# Side-Chain Changes in a Minibinder for an ArsR/SmtB Transcription Factor

The target is an ArsR/SmtB family transcription factor from Wielerella bovis.

Target sequence: MIILLIRQPENYVSGCLNCYICLVNNNQNKLQMLKTNLTDTQNTLEHTAQMLKAMSHPERLAILLELSRNEASLQELSQYTGLSPTQLSAHLTKMRQLGMVDYTRFMRIVQYRITSDIVRSVLKTLPQYPLERK

Starting binder sequence: GAQQILADFRREVRTASPREARRLLRKHKRRFGRAHEGVEAAEGEMGPAEADRQLSFIEDKFEEMKAAFRRHMAQ

Co-folded model of the target and the binder:
């Protein structure tokens, strides 16, 4: 049986020896792909855990809930959450470093938005909290 | 001007569905952007202090539009 596979060099893309080399290379590619997938899964779990940990802070959760409704400037976030600009800046910096939010500039106004699908998905599972505006 | 853009938005959003209100917000946001760019381009002629006043006025009216949008969406 093995001999029959070797006996067909003209059907084997000229140079039958290449079939053995292709099989070895194919196995190496599969091994590398599996190693990459395992590493990516570990990194993804760690990153997700960091985002969930950041979300567990009540002030950051309030900011994220407001951003889930509409993108917002710092002035808007301060108005709707009651947090000072200093508190907001610290929270937004932390969440931005984790890829949970980002900003764009429109005119001279900086507007924040949620940039993580995981964060959006988690927020959708939460009840709607009545936020009183003063 | 920016006052007219805000007035147009307030008039148009009164009867808008949530989807239409978001479309209107994007439409008039572009109008504010063009007005703002126009003032920036004219800064050399009017001077930086007058340009800053006009840019700030446009930005204030844009914030008023966003507030009107949020009130509409909260209904």
């Amino acid at each position: 049986m093995i001999i029959l596979l070797i006996r067909q060099p003209e059907n084997y893309v000229s140079g039958c020896l290449n079939c053995y080399i292709c099989l070895v290379n194919n196995n190496q590619n599969k091994l590398q792909m599996l190693k990459t997938n395992l590493t990516d899964t570990q990194n993804t779990l760690e990153h997700t855990a960091q985002m969930l940990k950041a979300m567990s802070h009540p002030e950051r959760l309030a900011i994220l809930l407001e951003l889930s409704r509409n993108e917002a400037s710092l002035q808007e976030l301060s108005q709707y959450t009651g947090l000072s600009p200093t508190q907001l800046s610290a929270h937004l910096t932390k969440m931005r470093q984790l890829g949970m939010v980002d900003y764009t500039r429109f005119m001279r106004i900086v507007q924040y938005r949620i940039t993580s699908d995981i964060v959006r998905s988690v927020l959708k599972t939460l009840p709607q909290y009545p936020l009183e505006r003063k | 001007g920016a006052q007219q853009i805000l007035a147009d938005f307030r008039r148009e959003v009164r009867t808008a569905s949530p989807r239409e209100a978001r479309r209107l917000l994007r439409k008039h946001k572009r109008r504010f952007g063009r007005a703002h760019e126009g003032v920036e381009a004219a800064e050399g002629e009017m001077g930086p202090a007058e340009a800053d006043r006009q840019l700030s006025f446009i930005e204030d009216k844009f914030e008023e539009m966003k507030a009107a949008f949020r009130r509409h969406m909260a209904q």

All structures and outcomes described here are computed rather than measured, and real binding may differ.

## 1. F32Y

F32, in the binder's second helix, only grazes the target's M107. For the F32Y variant, the predicted binding affinity holds steady. Tyrosine makes the same glancing contact, and its hydroxyl appears to find no partner on the target. The starting design remains the best so far.

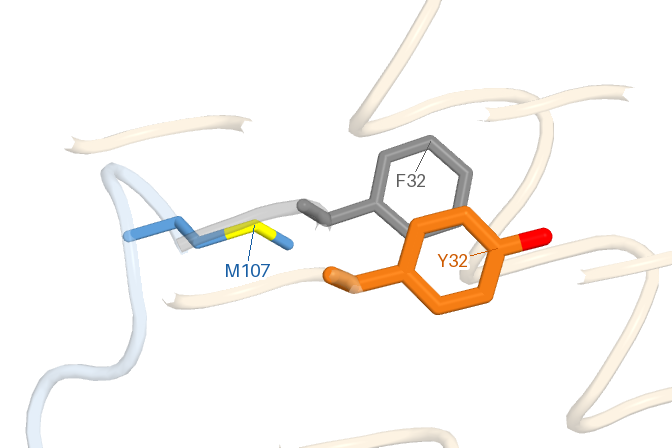
F32Y beside the target's M107, with the old side chain in gray, the new one in orange and target residues in blue. Only one of the repeated predictions is pictured each time, with dashes for its possible hydrogen bonds; the text follows the consensus of the predictions, so the two can differ.

## 2. F69W

F69, late in the binder's third helix, rests against the target's N70. Judged against the starting design, the F69W variant's modelled hold on the target is firmer.

Tryptophan covers both R69 and N70 of this target loop, and its broader ring probably helps by burying more surface. Nearby, the binder's K66 gains a hydrogen bond to the backbone of target E71. The binder's R70 gives up its own bond to that backbone and its salt bridge to target E76, and now lies near target R69. F69W is carried forward.

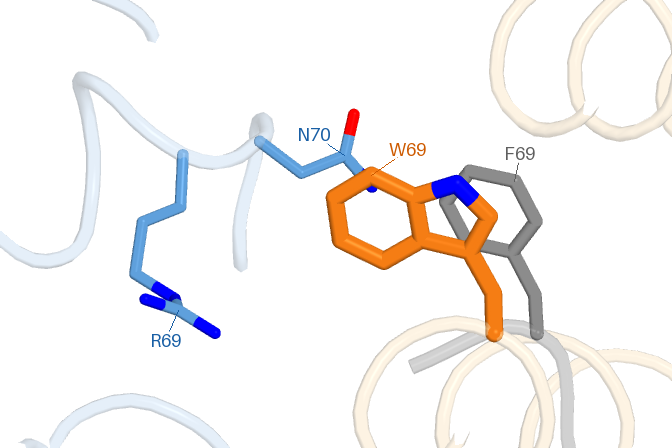
F69W with the target's R69 and N70.

## 3. H36F

H36, in the binder's second helix, lies against the target's M107 and R108. The predicted verdict on H36F is an equivalent binder. Phenylalanine touches the same residues, suggesting that histidine's polar nitrogens contribute little here. H36 stays.

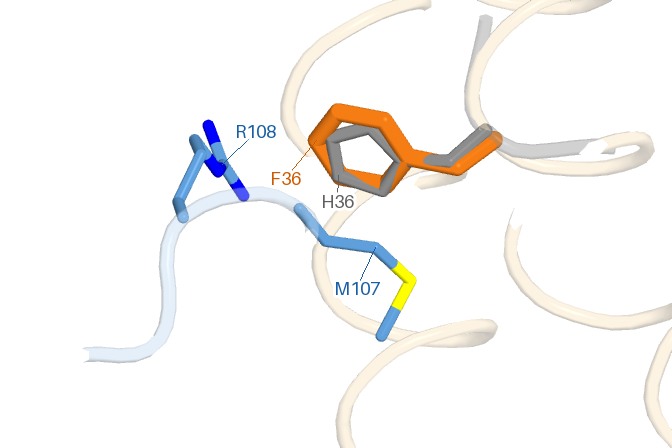
H36F with the target's M107 and R108.

## 4. L55N

L55, in the binder's third helix, leans on the target's R108. The computed grip of the L55N variant neither tightens nor loosens. Asparagine scarcely reaches R108, and the binder's H36 also loses contact with it, so this packing seems dispensable. L55 is retained.

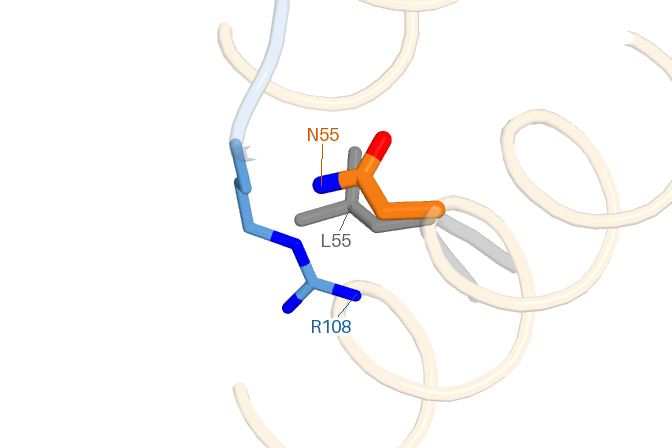
L55N beside the target's R108.

## 5. E59R

E59, midway along the binder's third helix, packs against the target's M107, R108 and I109. It also forms a salt bridge with R108 and a hydrogen bond to its backbone. The E59R variant's predicted affinity sinks far below that of the best design so far.

Arginine still touches M107 and I109, but R108 loses its contacts with binder positions 52, 55, 56 and 59 and pairs with the binder's E40 instead. Replacing its acidic partner with a like charge probably drives R108 out of place. The mutation is discarded.

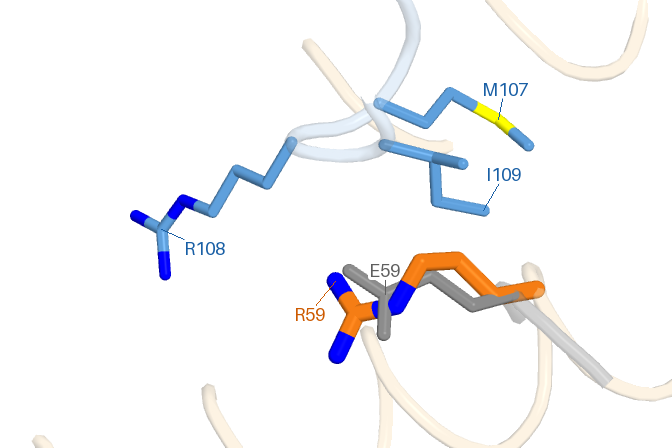
E59R with the target's M107, R108 and I109.

## 6. H36Y

The binder's H36, against target M107 and R108, now becomes tyrosine. For the H36Y variant, the expected affinity is essentially unchanged. The ring keeps the packing and adds a hydrogen bond to R108. That bond may be worth little because it competes with water and R108 already has polar partners. H36 is kept.

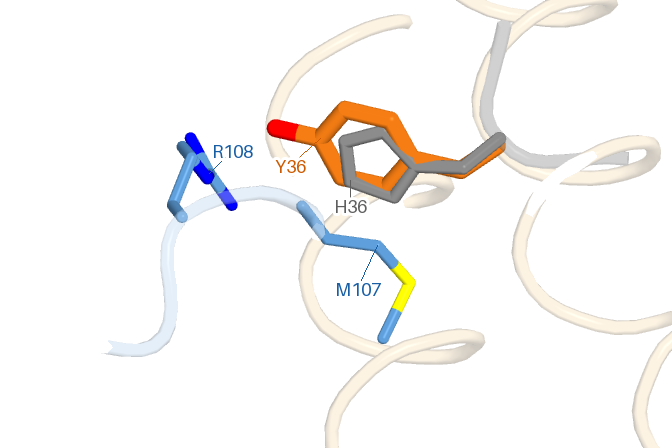
H36Y with the target's M107 and R108.

## 7. A74Q

A74, at the end of the binder's third helix, brushes the target's E132. Judged against the best design so far, the A74Q variant's predicted hold is neither firmer nor looser. Glutamine brushes target R133 instead, apparently trading one marginal contact for another. The mutation is not adopted.

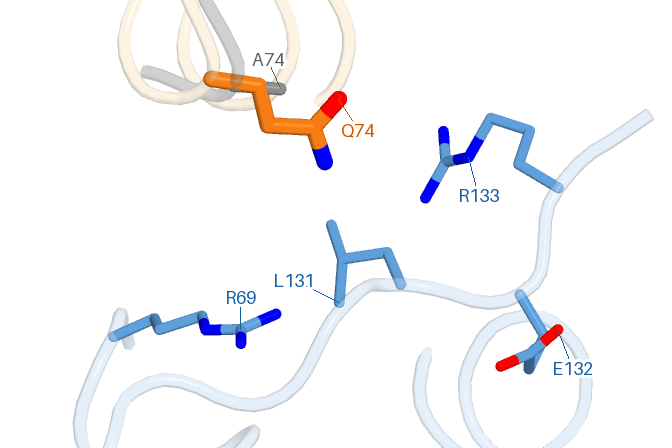
A74Q with the target's R69, L131, E132 and R133.

## 8. F62L

F62, in the binder's third helix, packs against F106, M107, I109 and Q111, on the target's strands and the loop between them. The modelled verdict on F62L is an impaired binder.

Leucine keeps F106 and M107 but loses I109 and Q111. The binder's E59 and K66 also lose their hydrogen bonds to the target backbone, and K66 its packing on target E76, although binder K29 gains a bond to Q111. The smaller side chain probably underfills the site and unsettles its neighbors. F62 stays.

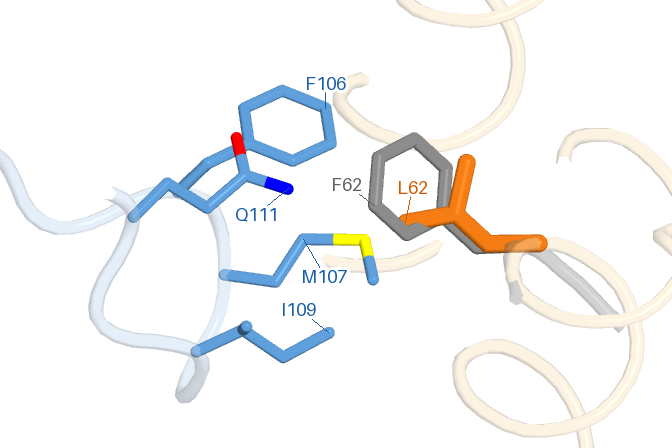
F62L with the target's F106, M107, I109 and Q111.

## 9. E59Y

The binder's E59, which pairs with target R108 and packs along M107 to I109, is changed to tyrosine. The predicted grip of the E59Y variant loosens greatly. No reliable binding arrangement emerges, so new contacts cannot be described. As with arginine, losing the negative charge is a plausible cause, and the bulky ring may add crowding. E59 is retained.

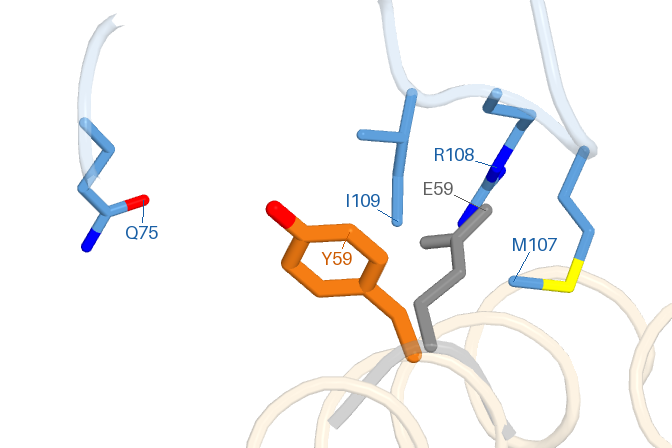
E59Y laid onto the earlier design's pose, with the target's Q75, M107, R108 and I109.

## 10. K66R

K66, in the binder's third helix, packs against the target's E76 and forms a salt bridge with it. It also hydrogen bonds to target Q111 and the backbone of E71. The K66R variant's computed affinity falls below that of the best design so far.

Arginine keeps the E76 and backbone contacts and adds a salt bridge to E71, but loses Q111. The binder's K29 loses its own bridge to E71, and binder W69 comes away from target R69. Although the binder's R70 regains its links to E71 and E76, the larger charged group seems to disturb more than it supplies. K66 stays.

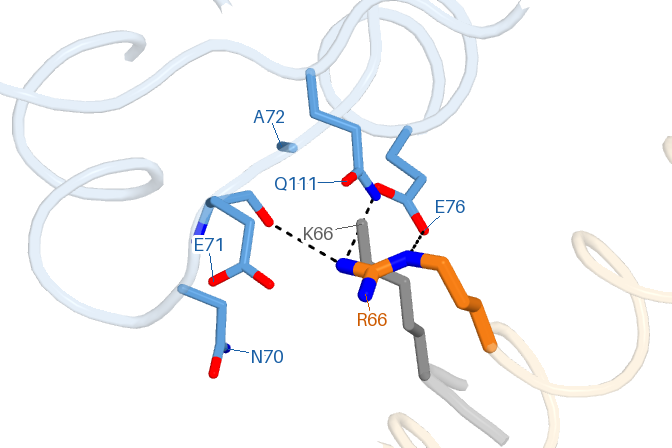
K66R with the target's N70, E71, A72, E76 and Q111.

## 11. L55P

The binder's L55, resting on target R108, becomes proline. For the L55P variant, the predicted binding affinity declines sharply, and the model finds no dependable placement on the target. Since asparagine is tolerated here, lost packing is an unlikely explanation. Proline lacks a backbone amide hydrogen and probably distorts the helix that carries most of the interface. The mutation is dropped.

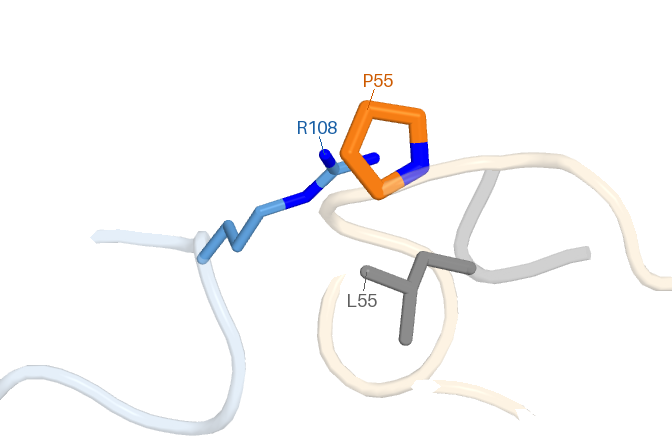
L55P laid onto the earlier design's pose, beside the target's R108.

## 12. R70E

The binder's R70, late in its third helix, forms a salt bridge with the target's E66, packs on Y80 and sits near the like-charged R69. Judged against the best design so far, the R70E variant's modelled hold is far looser.

Glutamate pairs with target R69 but gives up E66 and Y80. Binder W69 also loses its packing on R69, and binder K66 its bond to target Q111. With target E66 and E76 nearby, this patch probably suits a positive charge despite R69. R70 is kept.

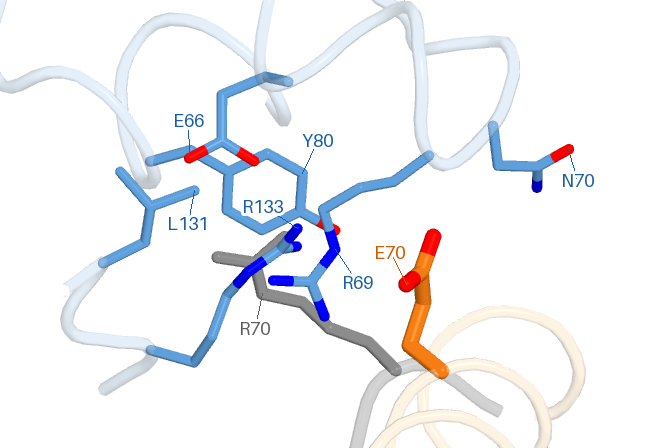
R70E with the target's E66, R69, N70, Y80, L131 and R133.

## 13. R22S

R22, in the binder's second helix, hydrogen bonds to the target's N70 and the backbone of R69. By prediction, R22S is an equivalent binder. Serine makes no lasting contact with the target, which suggests that these bonds are worth little more than bonds to water. R22 remains.

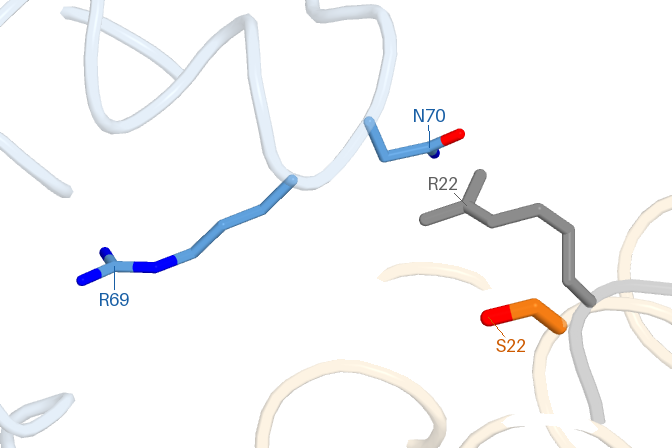
R22S with the target's R69 and N70.

## 14. E63Y

E63, in the binder's third helix, sits close to the target's E76, another negative charge. The predicted grip of the E63Y variant on the target tightens.

Tyrosine hydrogen bonds to target S73 and packs against S73, Q75, E76 and I109. The gain probably combines relief of repulsion with new packing, though this mutation alone cannot separate them. E63Y joins F69W in the best design so far.

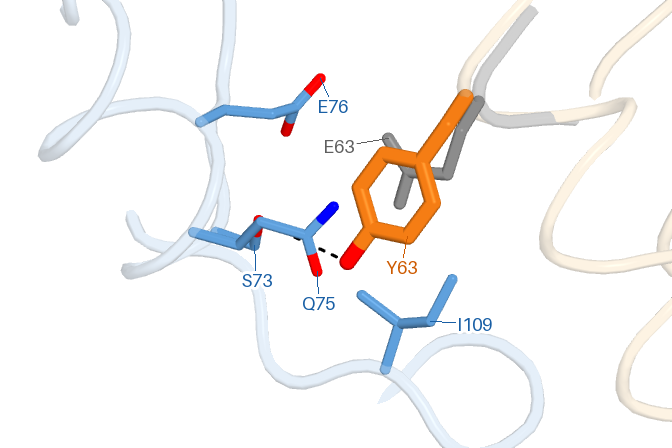
E63Y with the target's S73, Q75, E76 and I109.

## 15. Q75H

The binder's last residue, Q75, has no persistent contact with the target. The Q75H variant's expected affinity stays level with that of the best design so far. Histidine just skims target R133, and a probably mobile chain end offers little anchorage. The mutation is not kept.

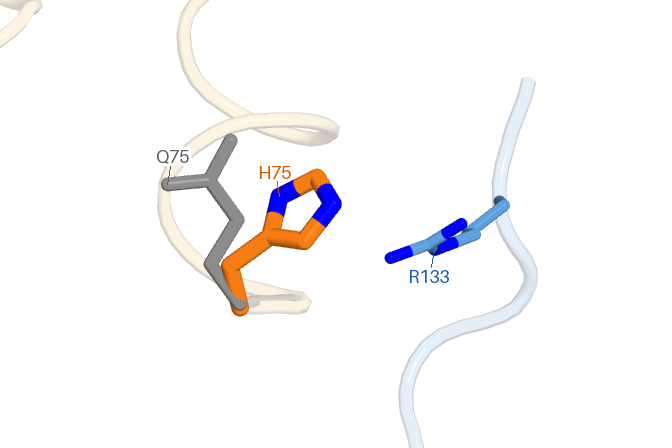
Q75H beside the target's R133.

## 16. F32L

The binder's F32, in faint contact with target M107, is changed to leucine. For the F32L variant, the computed affinity holds steady. Leucine touches M107 just as lightly, while the binder's E59 picks up packing on it. Together with the tyrosine result, this suggests a peripheral position that needs no ring. F32 stays.

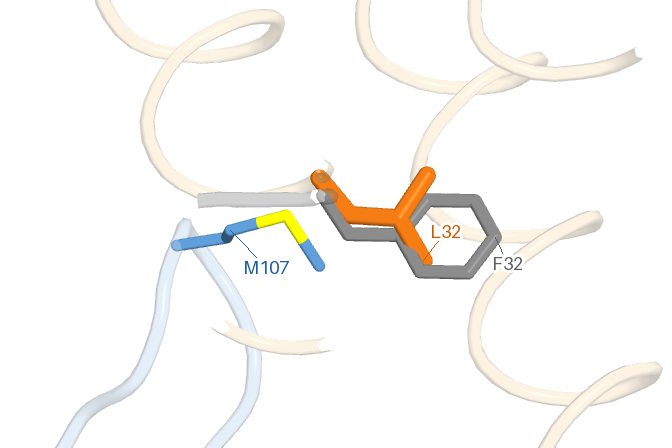
F32L beside the target's M107.

## 17. E59D

In the best design so far, the binder's E59 forms a salt bridge with target R108 and packs on R108 and I109. Against that design, the E59D variant's predicted hold is neither firmer nor looser.

Aspartate loses the packing on R108 but preserves the salt bridge and the I109 contact, and the binder's I58 now meets target M107. Set beside the arginine and tyrosine results, this suggests that negative charge matters more than exact length. E59 is retained.

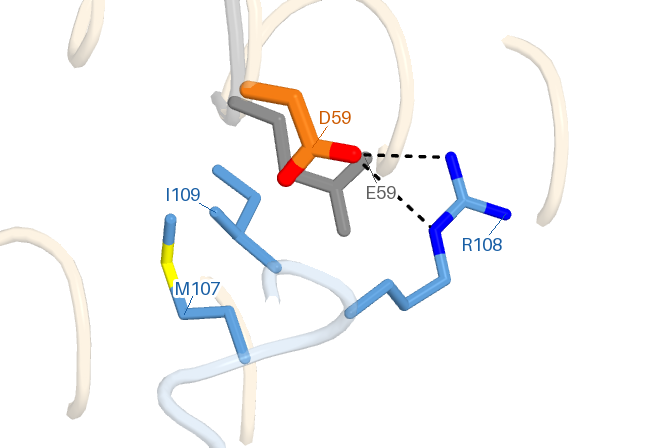
E59D with the target's M107, R108 and I109.

## 18. D52E

D52, early in the binder's third helix, also forms a salt bridge with the target's R108. The predicted verdict on D52E is an equivalent binder. The longer acid keeps the bridge, which apparently suffices even though the binder's S56 loses its hydrogen bond to R108. D52 stays.

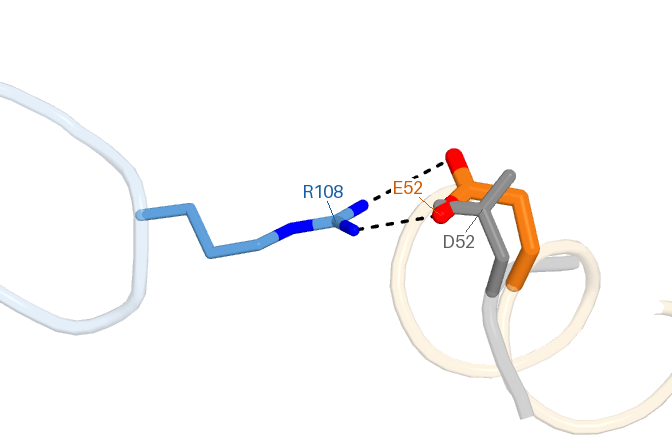
D52E beside the target's R108.

## The Resulting Design

The best design overall is E63Y/F69W. It is predicted to bind far better than the starting design, with a confidently modelled interface.

Final binder sequence: GAQQILADFRREVRTASPREARRLLRKHKRRFGRAHEGVEAAEGEMGPAEADRQLSFIEDKFYEMKAAWRRHMAQ

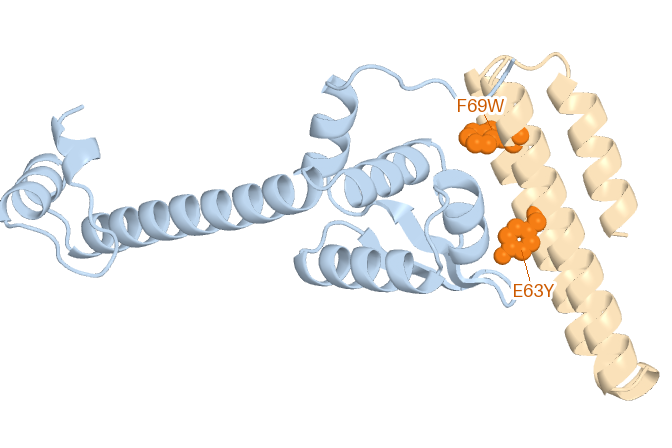
The final complex, with the target in pale blue, the binder in pale orange and the side chains that differ from the start as orange spheres.

## What the Target Wants

The predictions favor an unbroken third helix that presents both aromatic and charged side chains. Among the aromatics, binder F62 fills the patch formed by target F106, M107, I109 and Q111. Binder Y63 covers target S73, Q75, E76 and I109, and binder W69 spans target R69 and N70.

Among the charges, binder position 59 favors an acid of either length facing target R108, accompanied by another at position 52. Lysine at binder position 66 links target E71, E76 and Q111, while arginine at binder position 70 meets target E66 and Y80.

Binder positions 22, 32, 36, 74 and 75 tolerate the substitutions tried, without predicted gain. The predictions argue against proline at binder position 55, arginine or tyrosine at 59, shrinking 62 to leucine, enlarging 66 to arginine, and glutamate at 63 or 70.